A tyrosine sat at the heart of this binding site, on a helix of the target, where side chains from two binder helices converged on its ring. The target was a bacterial YbjN domain-containing protein, and the binder was a helical minibinder of 66 residues. Every structure and change in binding described here was predicted by a computational model, and none was observed in an experiment.

The target sequence was: MSVFEAVTNFFKQDNWHIEKHEDETAFYTNFGGEHGQWRCYGETRESPAQFVFYSLCPIHIPELKRQDISEFLTRANFDLVIGNFEFDLEDGEIRFKTSIDVEGSHLDFNLIKRLVYTNAVMMDQYLPGITAVAYGAVTPLEAIAKIENEV

The starting binder was: MSLLFLKRLLRLTVKKWKQYKASGDEETAQLSHEFMRELVGEAGIKFPVDEDDAEAYVAAAEEFLQ

Computed backbone of the complex, before any changes:
């Protein structure tokens, strides 16, 4: 079974609607969290065997707020065990990335689930902070404190 | 694994389990139940229920998530 087939079979079984690219290396899907909805992008390689998943932040950050957002994301990333936020300073795009290289092994259902679920819950957790900082309602430090003190 | 991260993963997994049960997808629901046990066990937590009883386990998970 190819990496692409293993990954897309996970999404089918886990009841996600996916839109595959014609070359069968990538796909889009959507996630609805507690704090918003956003597109996700998945990409696979067969040699080496790799899977990369992105939650795409639903807003682009205006230039005037990119320094504050950079501080927020730096603070958010520091203690993350799996995955990280990426921020394109040129166009204001934020995404959360999880990825794995399984060359010499296999990518099973539970590994895929962990990469995907971690990704989705991290974007959902931090999205309120991203929007609050982007709209100028709070400082990056205030936003982080609010998010990381919620249990 | 932090408690916050555990709770967020567990909450999503419980939601998925409920969706699978409602649609009659028992195989996928069982996979979700097994995943819940993995997450909780990795955190060093044990619920006071029969771990093989999915409904009891999910109810314990929901109480934990409160």
């Amino acid at each position: 079974m190819s990496v692409f087939e293993a990954v897309t079979n996970f999404f089918k079984q886990d009841n996600w609607h996916i839109e595959k690219h014609e070359d069968e290396t990538a796909f889009y899907t959507n996630f609805g969290g507690e704090h918003g909805q956003w597109r996700c992008y998945g990409e696979t390689r067969e040699s080496p065997a790799q899977f990369v998943f992105y939650s795409l932040c639903p807003i682009h950050i205006p230039e005037l707020k990119r320094q504050d957002i950079s501080e927020f994301l730096t603070r958010a990333n520091f203690d993350l065990v799996i995955g990280n936020f990426e921020f394109d300073l040129e166009d204001g795009e934020i995404r959360f990335k999880t990825s794995i290289d399984v060359e010499g092994s296999h990518l099973d259902f539970n590994l895929i689930k962990r990469l995907v679920y971690t990704n989705a819950v991290m974007m959902d957790q931090y999205l309120p902070g991203i929007t609050a900082v982007a709209y100028g309602a709070v400082t990056p430090l205030e936003a982080i404190a609010k998010i990381e003190n919620e249990v | 694994m932090s408690l916050l991260f555990l709770k967020r993963l567990l909450r999503l997994t419980v939601k998925k389990w409920k969706q699978y049960k409602a649609s009659g997808d028992e195989e996928t629901a069982q996979l979700s139940h097994e995943f819940m046990r993995e997450l909780v066990g990795e955190a060093g937590i044990k619920f006071p229920v029969d771990e093989d009883d999915a409904e009891a386990y999910v109810a314990a998970a929901e109480e934990f998530l409160q």

That tyrosine was the target's Y117. The binder's first helix ran past it, from target V151 at one end to target D14 at the other, while the second helix met target Q13, F109 and R114. Each mutant was compared with its parent, meaning the best design up to that point.

The first mutant changed L to M at position 3, near the start of helix 1, where the leucine had no lasting contact with the target. The mutation was predicted to be tolerated, without benefit, and the parent stayed. Methionine found no partner either, and a salt bridge that appeared between binder R8 and target E34 made no evident difference.

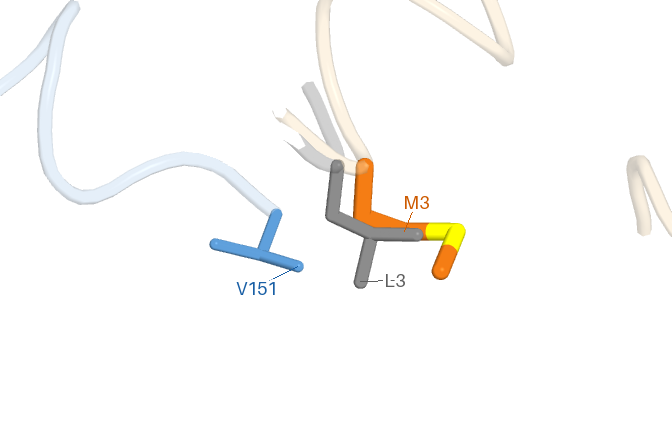
L to M at position 3 near target V151, with the old side chain in gray, the new one in orange and the target in blue. These views use one predicted model apiece and draw its polar contacts as dashes; the description keeps to bonds found in a majority of the models.

Next came F to L at position 5, whose ring rested on target T118, V121 and M122. This was predicted to stabilize the complex, and the mutant became the parent. Leucine only grazed the same residues, so added contact could not explain the gain. Perhaps the ring had been too bulky for the space between the helices.

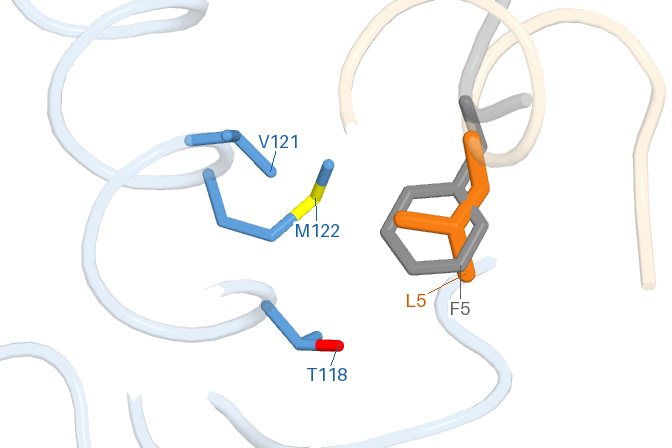
F to L at position 5, beside target T118, V121 and M122.

A turn further along was R to G at position 8. The arginine lay against target V121 and Q125 and hydrogen-bonded to the latter. The mutation was computed to be highly favorable and was carried forward. Glycine itself hardly reached either residue, but binder L4 gained a backbone hydrogen bond to target Q125 and contact with Y126, while binder L3 settled against target V151. Glycine usually costs a helix some stability, but here removing the side chain probably let helix 1 sit closer to the target.

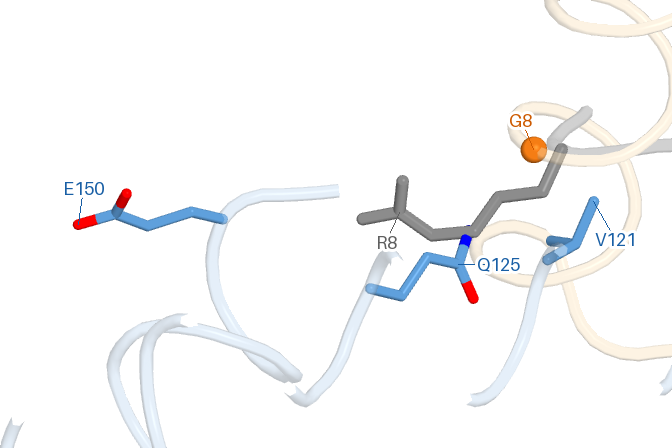
R to G at position 8, with target V121, Q125 and E150.

At the far end of that helix came Y to L at position 20. The tyrosine leaned on target D14 and N15, with hydrogen bonds to the side chain and backbone of D14. The change was predicted to be neutral, so tyrosine remained. Leucine merely brushed target Q13 and N15, while binder T28 gained packing against Q13. Apparently the tyrosine's hydrogen bonds were worth little on balance.

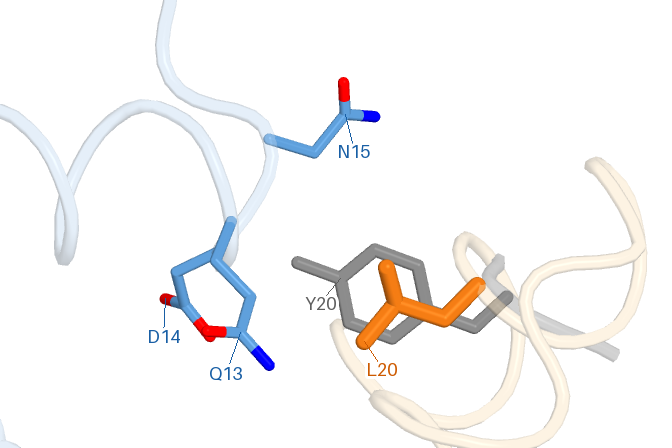
Y to L at position 20, near target Q13, D14 and N15.

In helix 2, T to G at position 28 removed a hydrogen bond to target Q13. The model predicted this to be tolerated, and the parent was unchanged. Glycine made no persistent contact, and binder Y20 moved its hydrogen bond from the backbone of target D14 to that of Q13, giving up its packing on D14. The threonine's bond seemed dispensable, or else the rearrangement made up for it.

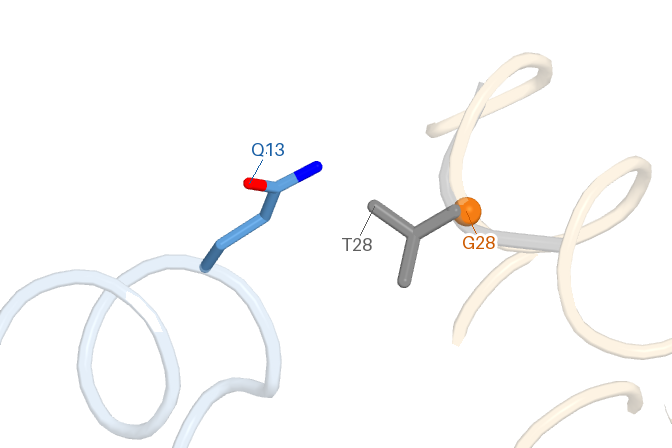
T to G at position 28, next to target Q13.

Another mutant carried Y to M at position 57, in helix 3, where the tyrosine did not engage the target. It was computed to be neither favorable nor unfavorable and was set aside. Methionine likewise stayed clear of the interface, which was the likely reason.

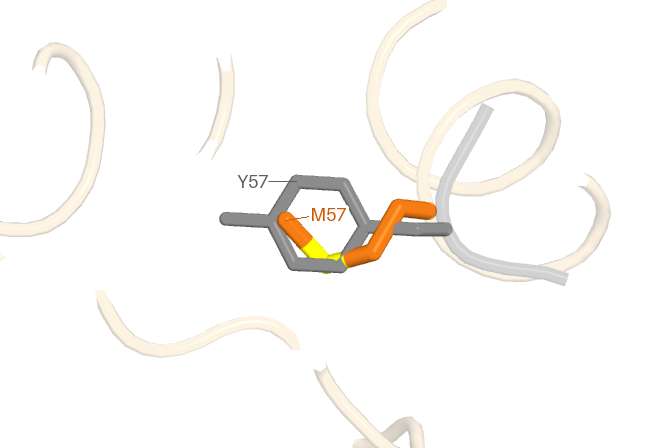
Y to M at position 57, with no target residue close enough to be drawn.

Then came Y to F at position 20, which removed the hydroxyl that bonded to target D14 from the ring lying against D14 and N15. This was predicted to be advantageous, and F20 joined L5 and G8 in the parent. Phenylalanine kept the contact with both residues, and binder K16 now nestled against D14 too. Since leucine had brought no gain, the useful part was probably the flat ring. The hydroxyl may have cost more in displaced water than its bonds repaid.

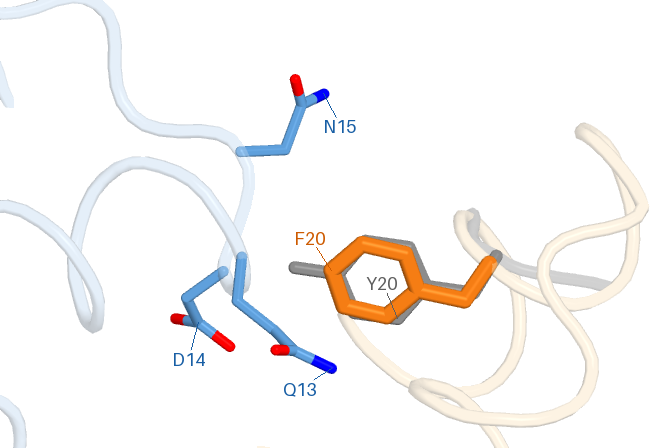
Y to F at position 20, with target Q13, D14 and N15.

With L to K at position 4, a charge replaced a leucine that touched target Q125, Y126 and V151 and bonded through its backbone to Q125. The lysine was predicted to be tolerated but was not kept. It preserved the bond and the packing at Q125, and traded the other contacts for target I147, including a hydrogen bond to that residue's backbone. Binder L5 shifted from target T118 to M122. The exchanges seemed to cancel.

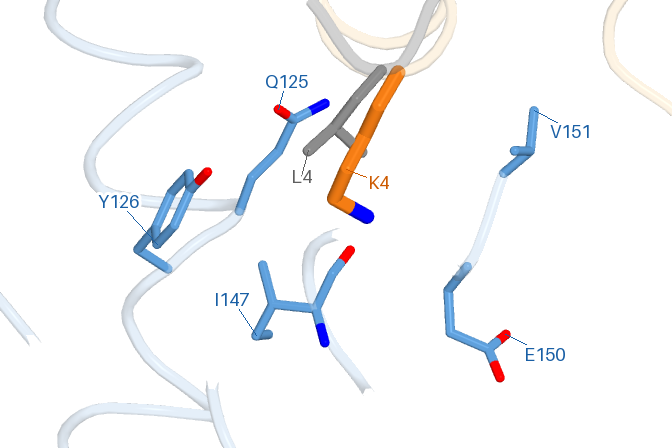
L to K at position 4, among target Q125, Y126, I147 and V151.

Back in helix 2, E to Q at position 38 took the charge off a glutamate that formed a salt bridge with target R114. The computed effect was neutral, and glutamate stayed. Glutamine hydrogen-bonded to the same arginine, which appeared to be an adequate substitute.

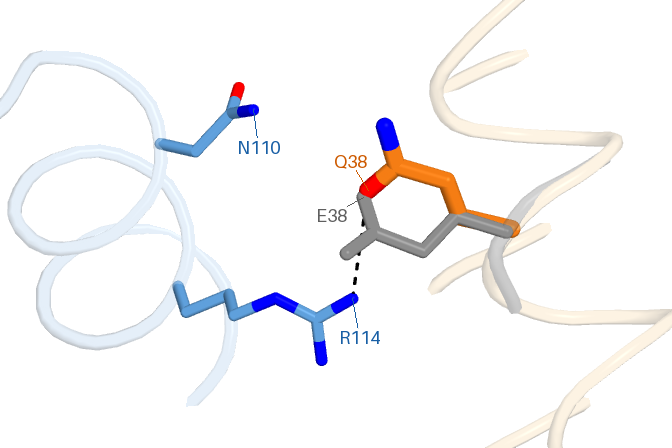
E to Q at position 38, facing target N110 and R114.

The mutation of F to K at position 20 replaced the ring resting on target D14 and N15 with a flexible, charged chain. It was predicted to destabilize the complex, so the parent kept F20. Lysine formed hydrogen bonds to target N15 and the backbone of Q13, but the ring's packing was gone, and binder L5 lost touch with target T118. Although this patch of the target was polar, it again seemed to prefer a flat surface to extra hydrogen bonds.

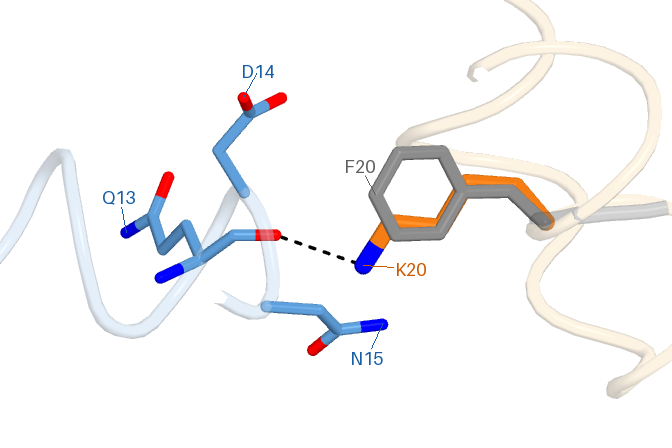
F to K at position 20, beside target Q13, D14 and N15.

The next mutant had K to Y at position 7, where the lysine only skimmed target V151. This was predicted to be tolerated, and it was not adopted. Tyrosine established no regular contact, suggesting that this side of helix 1 offered a ring little to rest on.

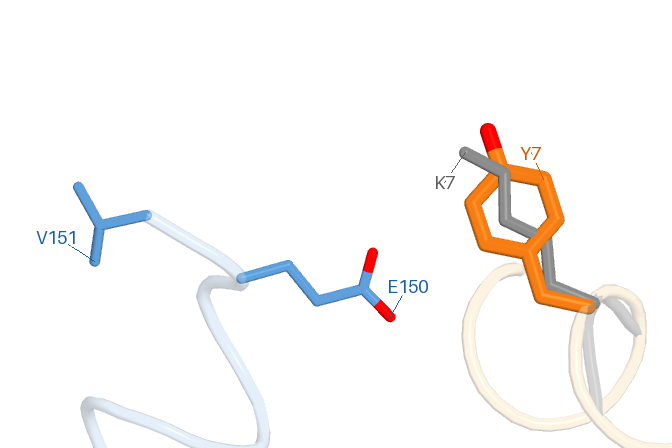
K to Y at position 7, near target E150 and V151.

Early in helix 2, E to V at position 27 altered a residue in glancing contact with target Q13. The complex was predicted to be neither stabilized nor destabilized, leaving the parent in place. Valine touched Q13 just as lightly, so the charge probably mattered little at this edge.

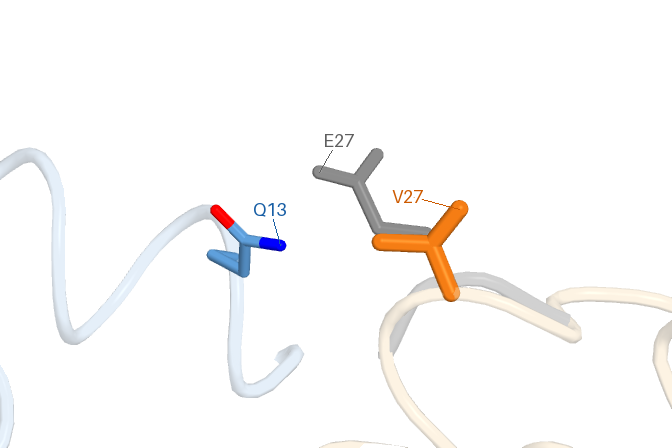
E to V at position 27, alongside target Q13.

In the middle of the interface, L to F at position 9 enlarged a side chain seated on target Y117 and V121. This mutation was computed to be unfavorable and was dropped. Phenylalanine kept Y117 but met T118 in place of V121. Binder L5 lost its own contact with T118, and binder R11 came away from target E34. The larger ring probably crowded its neighbor and disturbed the seating of the helix.

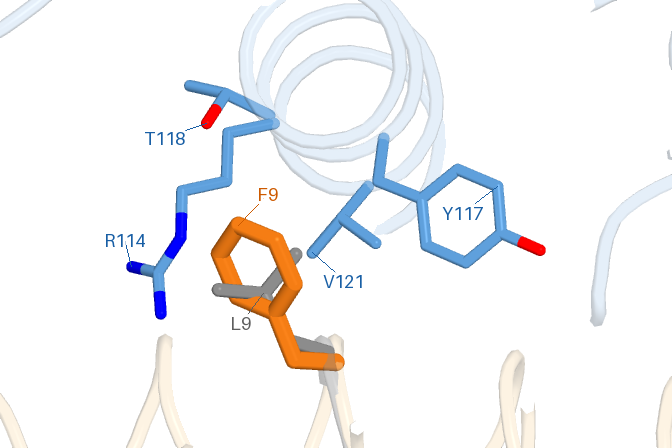
L to F at position 9, with target R114, Y117, T118 and V121.

Next door, G to V at position 8 put a branched side chain where glycine had scarcely met target V121 and Q125. It was predicted to be severely damaging, and glycine was retained. Valine pressed against both residues, but binder L4 lost its backbone bond to Q125 and its contact with target Y126, and binder L5 left target T118. Valine and arginine thus told a similar story: a side chain here made contacts of its own, but apparently propped the start of the helix away from the target.

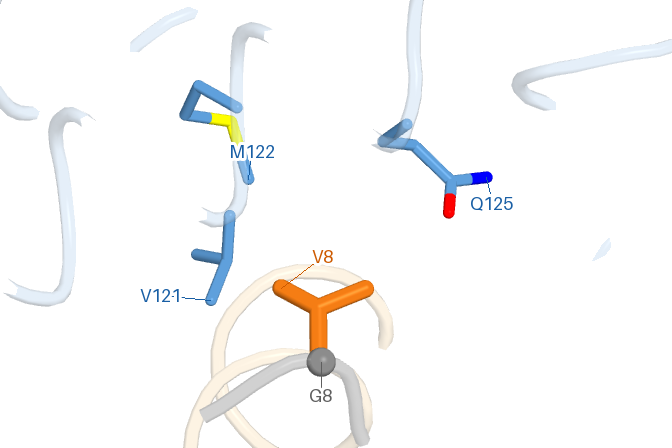
G to V at position 8, opposite target V121, M122 and Q125.

With E to D at position 38, the side chain that paired with target R114 kept its charge and lost a carbon. The shortening was predicted to be tolerated, and the parent stood. Aspartate hardly reached the arginine, while binder L5 picked up target M122. Together with the glutamine mutant, this suggested that the salt bridge was not essential.

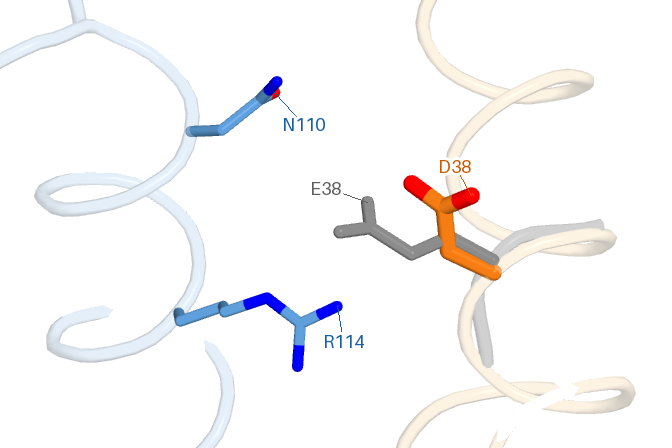
E to D at position 38, near target N110 and R114.

On helix 1, L to F at position 12 replaced a leucine lodged against target F31, Y117 and V121. The swap was computed to be neutral and was not carried forward. Phenylalanine held F31 and Y117 and exchanged V121 for target W16. Binder L5 gained target M122, while binder K16 lost its packing against target D14. There seemed to be room for a ring here, unlike at position 9, but no net reward.

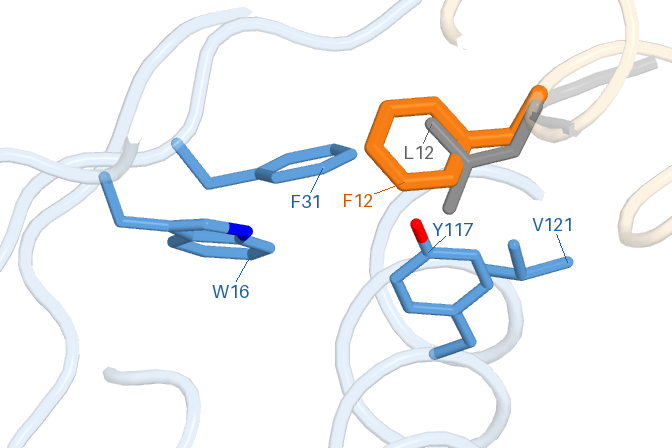
L to F at position 12, among target W16, F31, Y117 and V121.

One turn on, K to L at position 16 removed a lysine that lay against target D14, formed a salt bridge with it and hydrogen-bonded to its backbone. The model predicted the mutation to be damaging, so lysine stayed. Leucine contacted target Y117 instead, and binder F20 lost its hold on target N15. A new hydrophobic contact apparently could not replace a charged group matched to both the aspartate and its backbone.

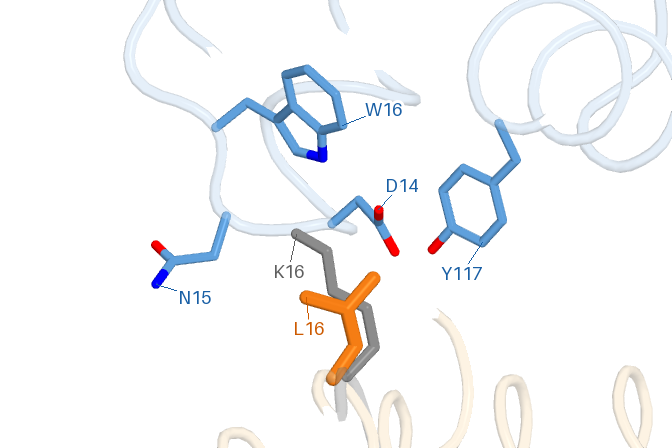
K to L at position 16, with target D14, N15, W16 and Y117.

In helix 2, E to D at position 42 shortened the other glutamate that formed a salt bridge with target R114. Its predicted effect was neutral, and the parent was kept. Aspartate maintained the bridge, which probably explained the result, and binder L5 added a contact with target M122.

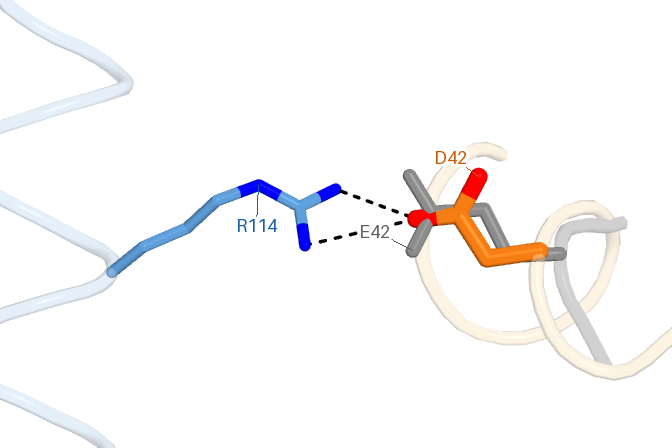
E to D at position 42, facing target R114.

The mutation of K to S at position 15 trimmed a helix 1 lysine that just brushed target G32. Serine was predicted to be tolerated, without displacing the parent. It had no settled contact with the target, and binder R11 lost its packing against target E34. Neither contact seemed to carry much weight.

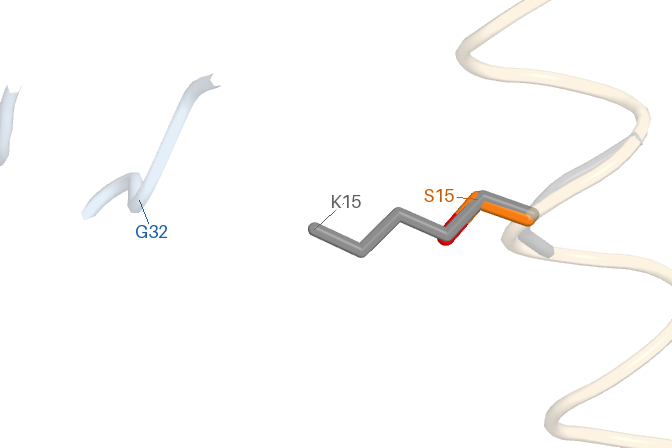
K to S at position 15, near target G32.

The best design overall therefore combined F to L at position 5, R to G at position 8 and Y to F at position 20. It was computed to be far more favorable than the starting binder, and its interface was predicted with confidence.

Its sequence was: MSLLLLKGLLRLTVKKWKQFKASGDEETAQLSHEFMRELVGEAGIKFPVDEDDAEAYVAAAEEFLQ

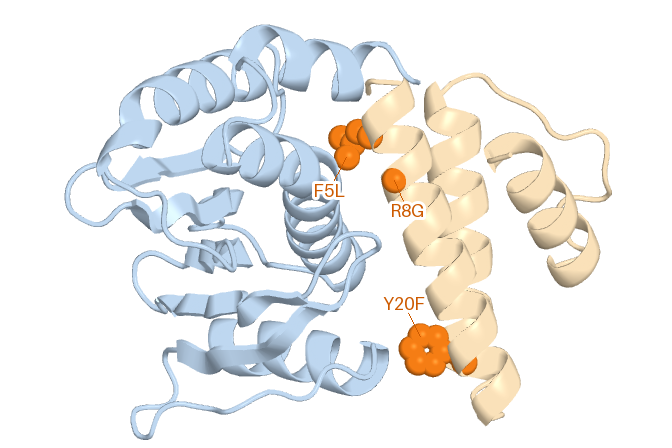
The whole final complex, with the target in pale blue, the binder in pale orange and the side chains that differ from the start as orange spheres.

So what did this target want from a binder? Above all, the predictions favored a first helix that could lie close against target V121 and Q125. That meant glycine at binder position 8, which went with a backbone hydrogen bond from position 4, and leucine at positions 5 and 9. Position 12 accepted either leucine or phenylalanine against target F31 and Y117. Around target D14, the predictions favored lysine at position 16 to pair with the charge, and a plain aromatic ring at position 20.

On helix 2, binder L31 covered target F109, and binder F35 lay against target K113, R114 and Y117, although neither was varied, so their importance was untested. The acidic residues at positions 38 and 42 faced target R114 and each accepted conservative change. The choices to avoid, according to the predictions, were arginine or valine at position 8, and probably any bulk there, phenylalanine at position 5 or 9, a hydrophobic replacement for the lysine at position 16, and lysine in place of the ring at position 20.